# A nanobody against an acidic helical face of a DUF86 protein

A carboxylate is comfortable in water, and a binder that covers one has to make up for the water it displaces. That is the problem posed by this site on a bacterial DUF86 domain-containing protein, a helical surface where glutamates and aspartates crowd around a few hydrophobic side chains. All structures and binding outcomes here come from computation, not measurement.

Target: MSESRIKIEKILQSIEDIEYILDTFNMKLTQAIEDKVVKPAIRMHLVKIAEQFAKLKEENAFKILENFSDQDLRGISAVRNYIAHDYDSVDDHIIEDTIRDDLPRIKHRAEELLKQQF

Starting nanobody: QVQLVESGGGLVQAGGSLTLSCVASGRSLSDYTMGWFRQAPGKEREFVAAISRITGTTNYADSVKGRFTISRDDAKNTVYLQMNSLKPEETAVYYCAASTFFGVYPGARGYAYWGQGTQVTVSS

Here is the predicted structure of the unmutated complex.
Amino acid sequence: MSESRIKIEKILQSIEDIEYILDTFNMKLTQAIEDKVVKPAIRMHLVKIAEQFAKLKEENAFKILENFSDQDLRGISAVRNYIAHDYDSVDDHIIEDTIRDDLPRIKHRAEELLKQQF
Amino acid sequence: QVQLVESGGGLVQAGGSLTLSCVASGRSLSDYTMGWFRQAPGKEREFVAAISRITGTTNYADSVKGRFTISRDDAKNTVYLQMNSLKPEETAVYYCAASTFFGVYPGARGYAYWGQGTQVTVSS
């Protein structure tokens, strides 16, 4: 089994875990990113997604990475850096924008990769 | 909207085997992660097994590992549960369930579509 395939599967799983959390707690995204219980779980999954992309870059998995836009990859890196500096939820636009806009595109590309290239 | 119909339930002696089938209609099974759940009288519905829509990755409840096998045949739009070495405590209504998630979640909340169930009775 390809190491790159495993990383794409982990990315897809973490995106779905965010969706599952929001559905399970019946929360809108604006509530969830401020909630003391749910916020850490969402942030953990965003970091996990970014770490998988970082590992793909370290492996020089360029044929895999070219399936994702530079904008989306920069966005997920930016949100990881935001979380790593232990910011409070005062300015959550980056987290909200990533989940609302970037993750759906990333999810679609990951699904297509798993269907077509692996 | 996918519709799910289970079959293959019945009475079996302890130690016996049974194969359950779940036929999907309305939509292709290839779009769904498929699961089996069971509910004994007076108990909550519990996870049995699931198989991923993309990778065919499986997940099993610890109580059935090594005895039960989930498989899918997308050409026949059918998912199967092979049950070997059945125990009396596995007497339950068995439900087929479908999810659009990739993940093989062991919780019923991850599954949006459900069959009506098929009764399995394991006698001592």
């Amino acid at each position: 089994m390809s190491e790159s395939r495993i990383k794409i599967e982990k990315i897809l799983q973490s995106i779905e875990d965010i969706e599952y959390i929001l559905d399970t707690f019946n929360m809108k995204l604006t509530q969830a990113i401020e909630d003391k219980v749910v916020k850490p779980a969402i942030r953990m999954h965003l970091v996990k997604i970014a770490e998988q992309f970082a590992k793909l870059k370290e492996e020089n998995a360029f044929k895999i990475l070219e399936n994702f836009s530079d904008q989306d990859l920069r966005g997920i890196s930016a949100v990881r850096n935001y979380i790593a500096h232990d910011y409070d939820s005062v300015d959550d636009h980056i987290i909200e924008d990533t989940i609302r806009d970037d993750l759906p595109r990333i999810k679609h590309r990951a699904e297509e990769l798993l269907k077509q290239q692996f | 909207q996918v519709q799910l119909v289970e079959s293959g339930g019945g009475l079996v002696q302890a130690g016996g085997s049974l194969t359950l089938s779940c036929v999907a209609s309305g939509r292709s099974l290839s779009d769904y992660t498929m699961g089996w759940f069971r509910q004994a009288p007076g108990k909550e519905r519990e996870f049995v097994a699931a198989i991923s829509r993309i990778t065919g990755t499986t997940n099993y409840a610890d109580s059935v590992k090594g005895r039960f096998t989930i498989s899918r045949d997308d050409a026949k739009n059918t998912v199967y549960l092979q049950m070997n070495s059945l125990k009396p405590e596995e007497t339950a209504v068995y439900y087929c369930a479908a999810s659009t998630f990739f993940g093989v979640y062991p919780g019923a909340r991850g599954y949006a579509y459900w069959g009506q169930g098929t009764q399995v009775t394991v006698s001592s």

Residues are numbered sequentially along each chain, without an antibody scheme. The binder's CDR3 lies along the target stretch from E9 to T24, while its CDR2 reaches target E111, L114 and K115. Each variant is built on the running best and compared with it.

## The arginines and their surroundings

With R53H, G103H and R109H, predicted binding comes out weaker than for the starting design. Binder R53 in CDR2 had a salt bridge to target E111. In CDR3, the G103 backbone hydrogen-bonded to target E16, and R109 rested on target Y20 and T24 while bonding to the D23 backbone. Histidine is shorter than arginine, mostly neutral and much bulkier than glycine, so any of the three could be responsible. The variant has no reliable pose to inspect.

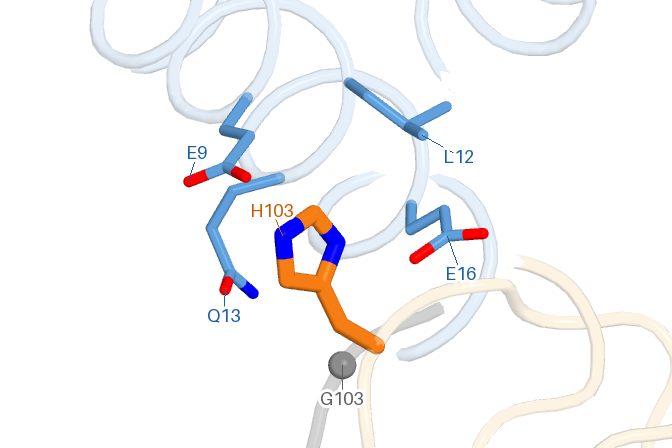
G103H near target E9, L12, Q13 and E16, with the old side chain gray, the new one orange and target residues blue. The close-ups each come from a single predicted structure, whose polar contacts are dashed; the discussion ignores those that don't recur across predictions.

For R53Y alone, the computation gives weaker binding and no dependable pose. Tyrosine removes an unfavorable approach to the positive target K115, but also gives up the salt bridge to E111. The bridge appears to be worth more than the repulsion costs.

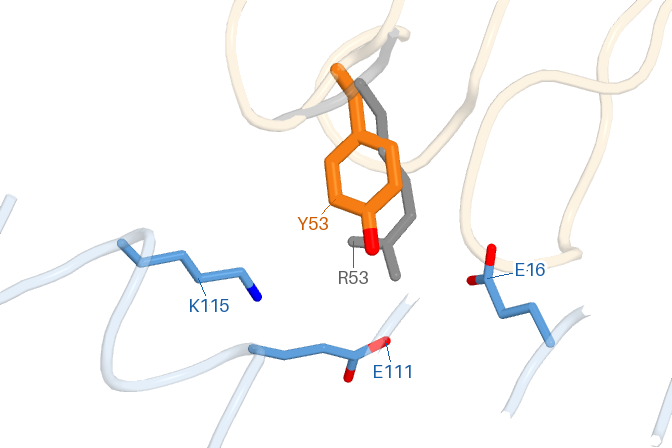
R53Y laid onto the earlier design's pose, with target E16, E111 and K115.

With R53G, A108L and G110Y, the binder is predicted to hold the target less firmly. Binder A108 had no lasting contact and G110 only grazed target Y20. Their placement as larger residues is uncertain, and glycine at 53 again removes the charge facing target E111, so this says little about the added bulk.

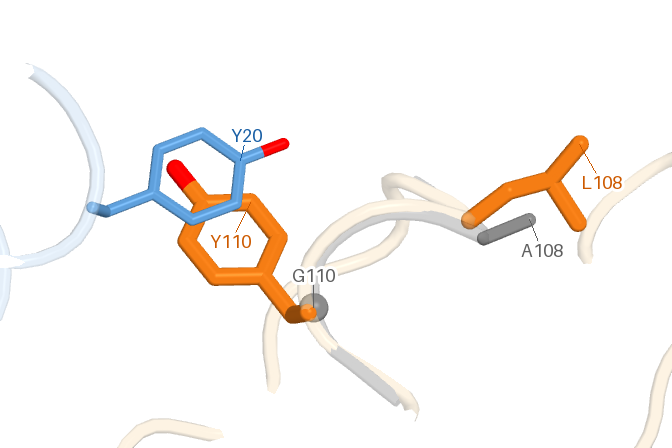
G110Y and A108L laid onto the earlier design's pose, beside target Y20.

Carrying R53Y, F102I and R109Y, the binder is impaired in predicted binding. Besides replacing both interface arginines, it trades the CDR3 ring lying on target E9 and L12 for a branched side chain. No convincing complex emerges. R53Y already hurt alone, so the other two cannot be judged.

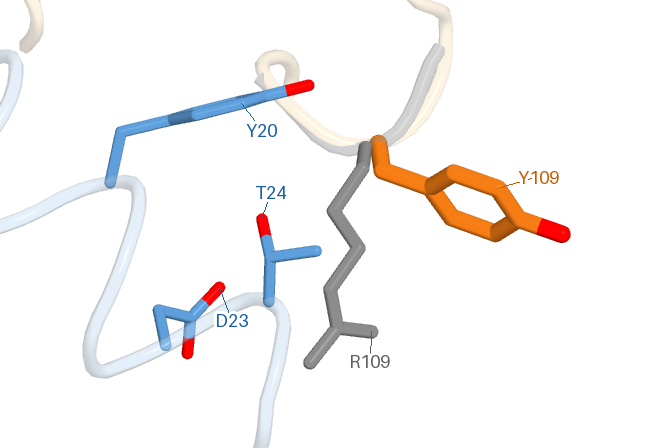
R109Y laid onto the earlier design's pose, with target Y20, D23 and T24.

## The aromatic rings of CDR3

F102Y with A108E leaves predicted affinity about as it is, and the starting design remains the running best. Binder Y102 keeps the contact with target L12 and the backbone bond to E16, swaps packing on E9 for a hydrogen bond, and reaches L114. Binder E108 finds no steady partner, and R53 no longer sits near target K115. The contacts do not explain why this brings no net gain.

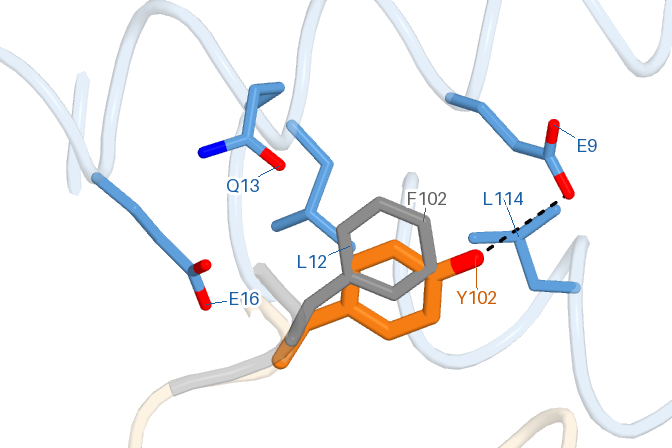
F102Y among target E9, L12, Q13, E16 and L114.

With T100V and Y105W, modelled binding comes out weaker. Binder T100 had no steady contact, but Y105 lay against target Y20 and hydrogen-bonded to Q13, D17 and the backbone of E16 and D17. Tryptophan is larger and has no hydroxyl, which makes it the likelier culprit, though there is no trustworthy pose to confirm that.

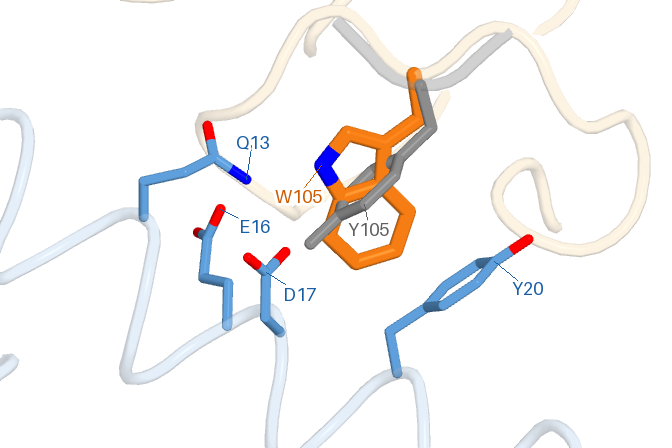
Y105W laid onto the earlier design's pose, with target Q13, E16, D17 and Y20.

The calculation for F102Y with Y105H gives weaker binding and leaves the binding mode unresolved. F102Y was tolerated earlier, so suspicion falls on binder H105. Histidine can hydrogen-bond, but may be too short to reach the partners around target D17 while covering Y20.

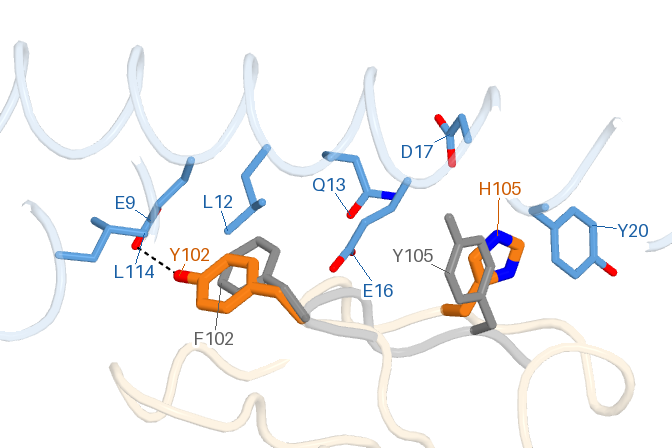
F102Y and Y105H with target E9, L12, Q13, E16, D17, Y20 and L114.

## The loop over target E16 and D23

With T57S and G103S, the binder is predicted to hold the target far more firmly, and this becomes the running best. Position 57 in CDR2 has no steady contact before or after. Binder S103 keeps the backbone bond to target E16 and adds one from its side chain. Elsewhere, binder I54 gains contact with target K115, and Y105 loses its bond to Q13. A small hydroxyl donor suits a covered carboxylate, so S103 is the plausible source, although the substitutions are not tested apart.

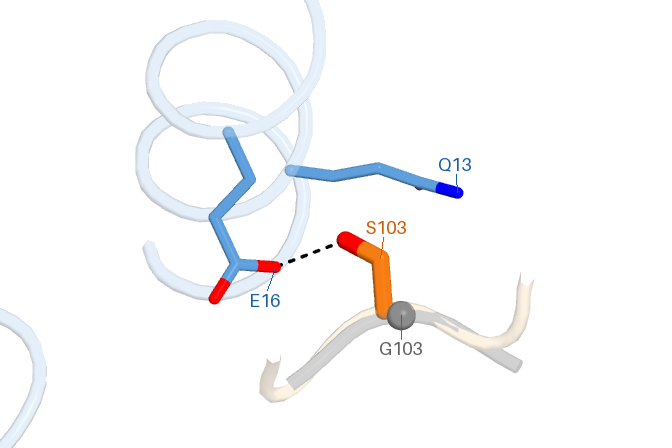
G103S beside target Q13 and E16.

Carrying T100K, F102Y and A112D, the binder improves in predicted binding, and all three go forward. Binder T100 only brushed target E16, whereas the long, positive K100 forms a salt bridge with D23. Y102 adds a hydrogen bond to target E9 while still lying on E9 and L12, and R53 gains a salt bridge to E16. Binder D112 makes no lasting contact. Pairing more of the target's acids probably helps, but the credit cannot be divided.

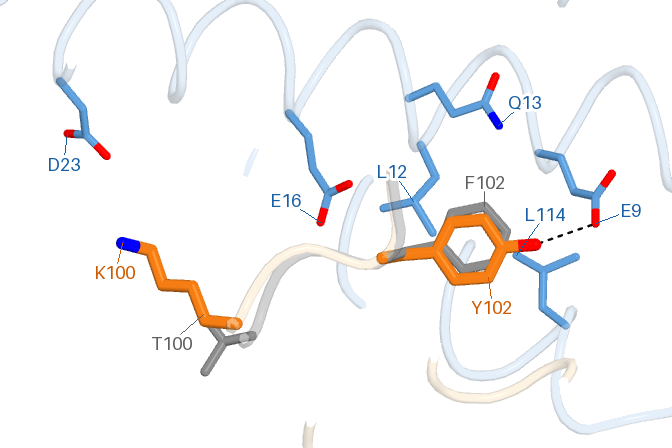
F102Y and T100K with target E9, L12, Q13, E16, D23 and L114.

K100R, Y102F and G110V together sharply weaken predicted affinity. Binder R100 keeps the charge but loses the bridge to target D23, and F102 keeps its packing but cannot hydrogen-bond to E9. Binder V110 now touches target Y20 while Y105 loses it, suggesting competition for that surface. The R53 bridge to target E16 and the F101 contact with E19 also go. New contacts from binder F102 to target L114 and S103 to Q13 evidently do not compensate.

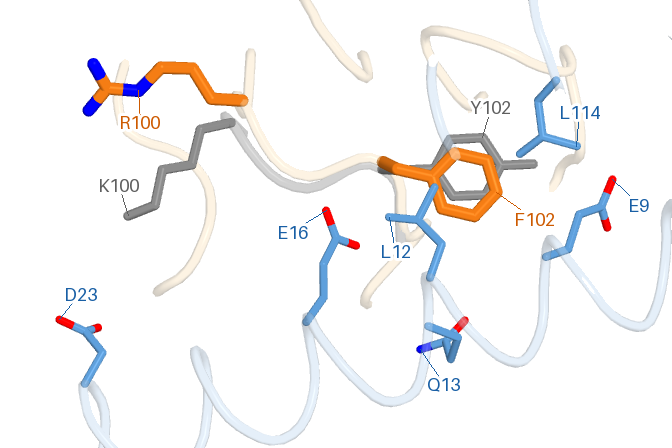
Y102F and K100R with target E9, L12, Q13, E16, D23 and L114.

With K100M and F101I, computed binding comes out much weaker, with no credible docked structure. Methionine has roughly lysine's reach but no charge for target D23. Isoleucine lacks the flat face that binder F101 spread over target E16, E19 and Y20. Either loss could matter.

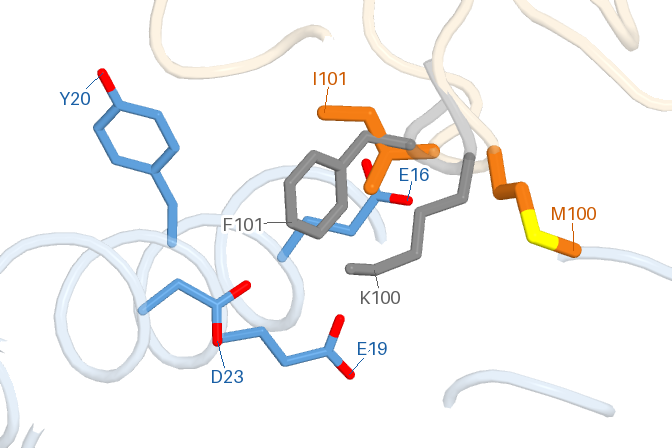
F101I and K100M laid onto the earlier design's pose, with target E16, E19, Y20 and D23.

For F101Y, the computation gives tighter binding, making it the running best. The ring stays on target E16 and Y20, gives up E19 and gains a hydrogen bond to D23. Binder R53 also comes near the like-charged target K107. As this is a lone substitution, the gain traces to the added hydroxyl, probably through its bond to the aspartate.

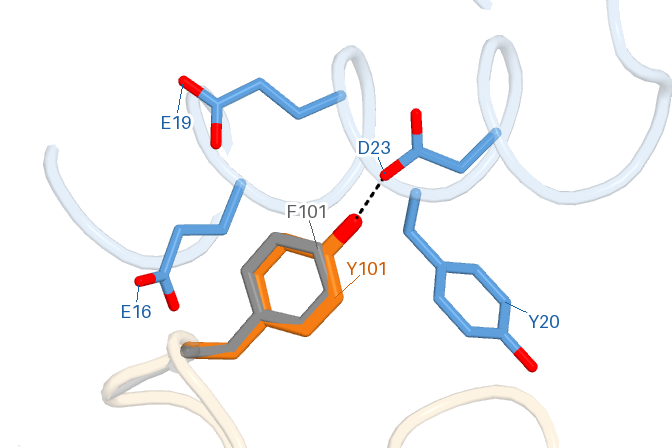
F101Y with target E16, E19, Y20 and D23.

## Along the face, from target E9 to T24

With T55Y, Y101S and Y105F, the binder is expected to hold the target far less firmly. Binder T55 in CDR2 only skimmed target R5 and E9, and tyrosine adds bulk there. S101 keeps a hydroxyl without the ring that carried it to target D23, while F105 keeps a ring without the hydroxyl for D17. Both features may be needed together, but the uncertain pose leaves the cause open.

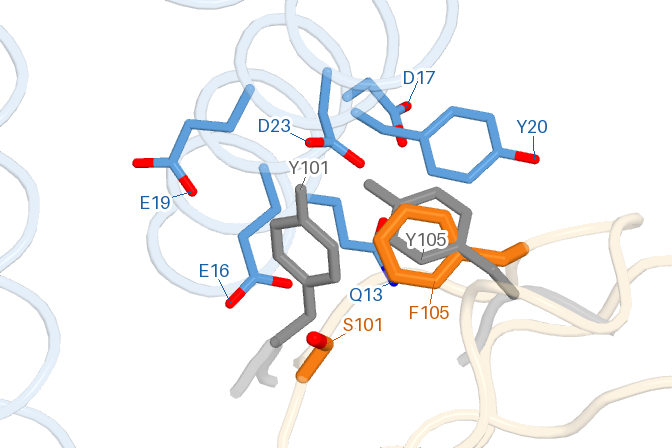
Y105F and Y101S with target Q13, E16, D17, E19, Y20 and D23.

Carrying Y101M and Y105L, the binder is severely impaired in predicted binding and finds no well-defined position. Both tyrosines lay against target Y20 and bonded to an aspartate. Their replacements supply hydrophobic bulk but nothing for D17 or D23, which suggests that grease alone is a poor match here.

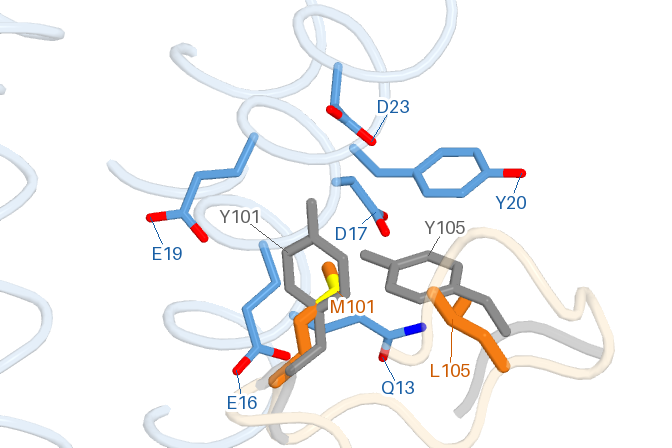
Y101M and Y105L with target Q13, E16, D17, E19, Y20 and D23.

R53Q, Y102K and R109L together greatly weaken predicted affinity, again without a reliable pose. Neutral glutamine cannot reproduce the salt bridges from binder R53 to target E16 and E111. Lysine at 102 could in principle pair with target E9, but removes the ring covering L12 and L114. Binder R109 by now touched only target T24, so it had the least to lose.

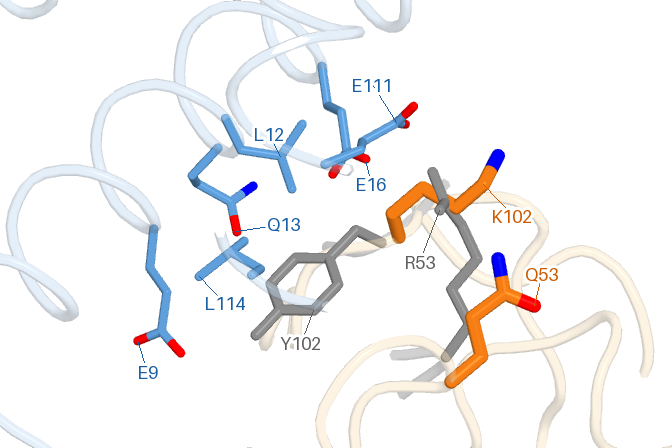
Y102K and R53Q with target E9, L12, Q13, E16, E111 and L114.

With S103G and V104L, modelled binding comes out far weaker. Binder position 104 has no steady contact as either residue. G103 keeps the backbone bond to target E16 but loses the side-chain one, and binder Y105 trades its bonds to the E16 and D17 backbone for one to Q13. Serine may therefore help position the loop as well as bond directly, though V104L could contribute to the loss.

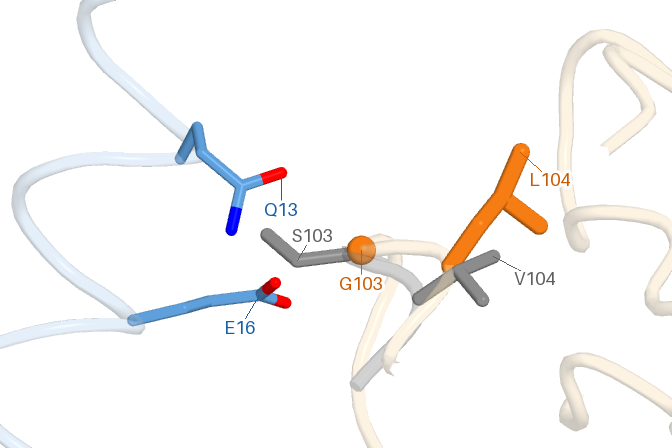
S103G and V104L near target Q13 and E16.

For Y102F alone, the computation gives much weaker binding and no convincing pose. The only thing removed is the hydroxyl that bonded to target E9, so it matters greatly in this design. Yet the earlier F102Y, paired with A108E, brought no gain. Its value may depend on the surrounding loop, or E108 may have masked it.

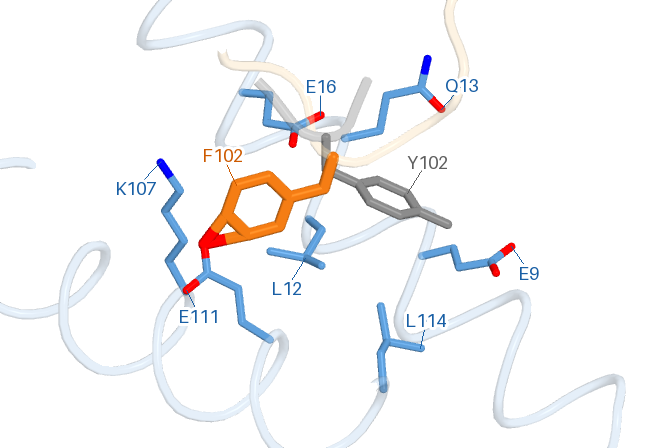
Y102F with target E9, L12, Q13, E16, K107, E111 and L114.

## What this target wants

The best design overall carries T57S, T100K, F101Y, Y102 in place of F102, G103S and A112D. It has a confidently modelled interface and is predicted to bind far better than the start.

Final nanobody: QVQLVESGGGLVQAGGSLTLSCVASGRSLSDYTMGWFRQAPGKEREFVAAISRITGSTNYADSVKGRFTISRDDAKNTVYLQMNSLKPEETAVYYCAASKYYSVYPGARGYDYWGQGTQVTVSS

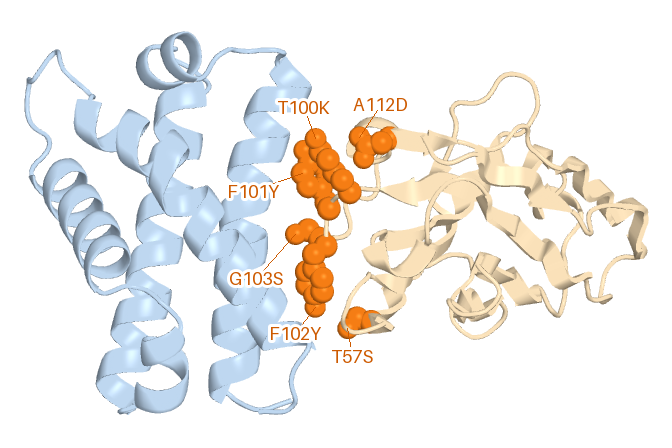
The whole final complex, with the target pale blue, the binder pale orange and side chains that differ from the start as orange spheres.

The predictions favor tyrosines that cover a surface while offering a hydroxyl to a carboxylate. Binder Y101 lies on target E16 and Y20 and bonds to D23, Y102 covers L12 and L114 and bonds to E9, and Y105 rests on Y20 and bonds to D17. Single substitutions support the hydroxyls at 101 and 102, while the case for 105 rests on combined changes.

They also favor a small donor at binder 103 for target E16, lysine at 100 for D23, and arginine at 53 for E16 and E111, even with the target's K107 nearby. Binder I54 packs against target E111, L114 and K115, and R109 touches T24, but neither is tested alone. S57 and D112 are carried along without a demonstrated role.

The changes to avoid, by these predictions, are neutralizing R53, removing the rings or hydroxyls of the three tyrosines, and assuming that arginine can stand in for K100. Hydrophobic contact seems most useful here when the neighboring acid also gets a partner.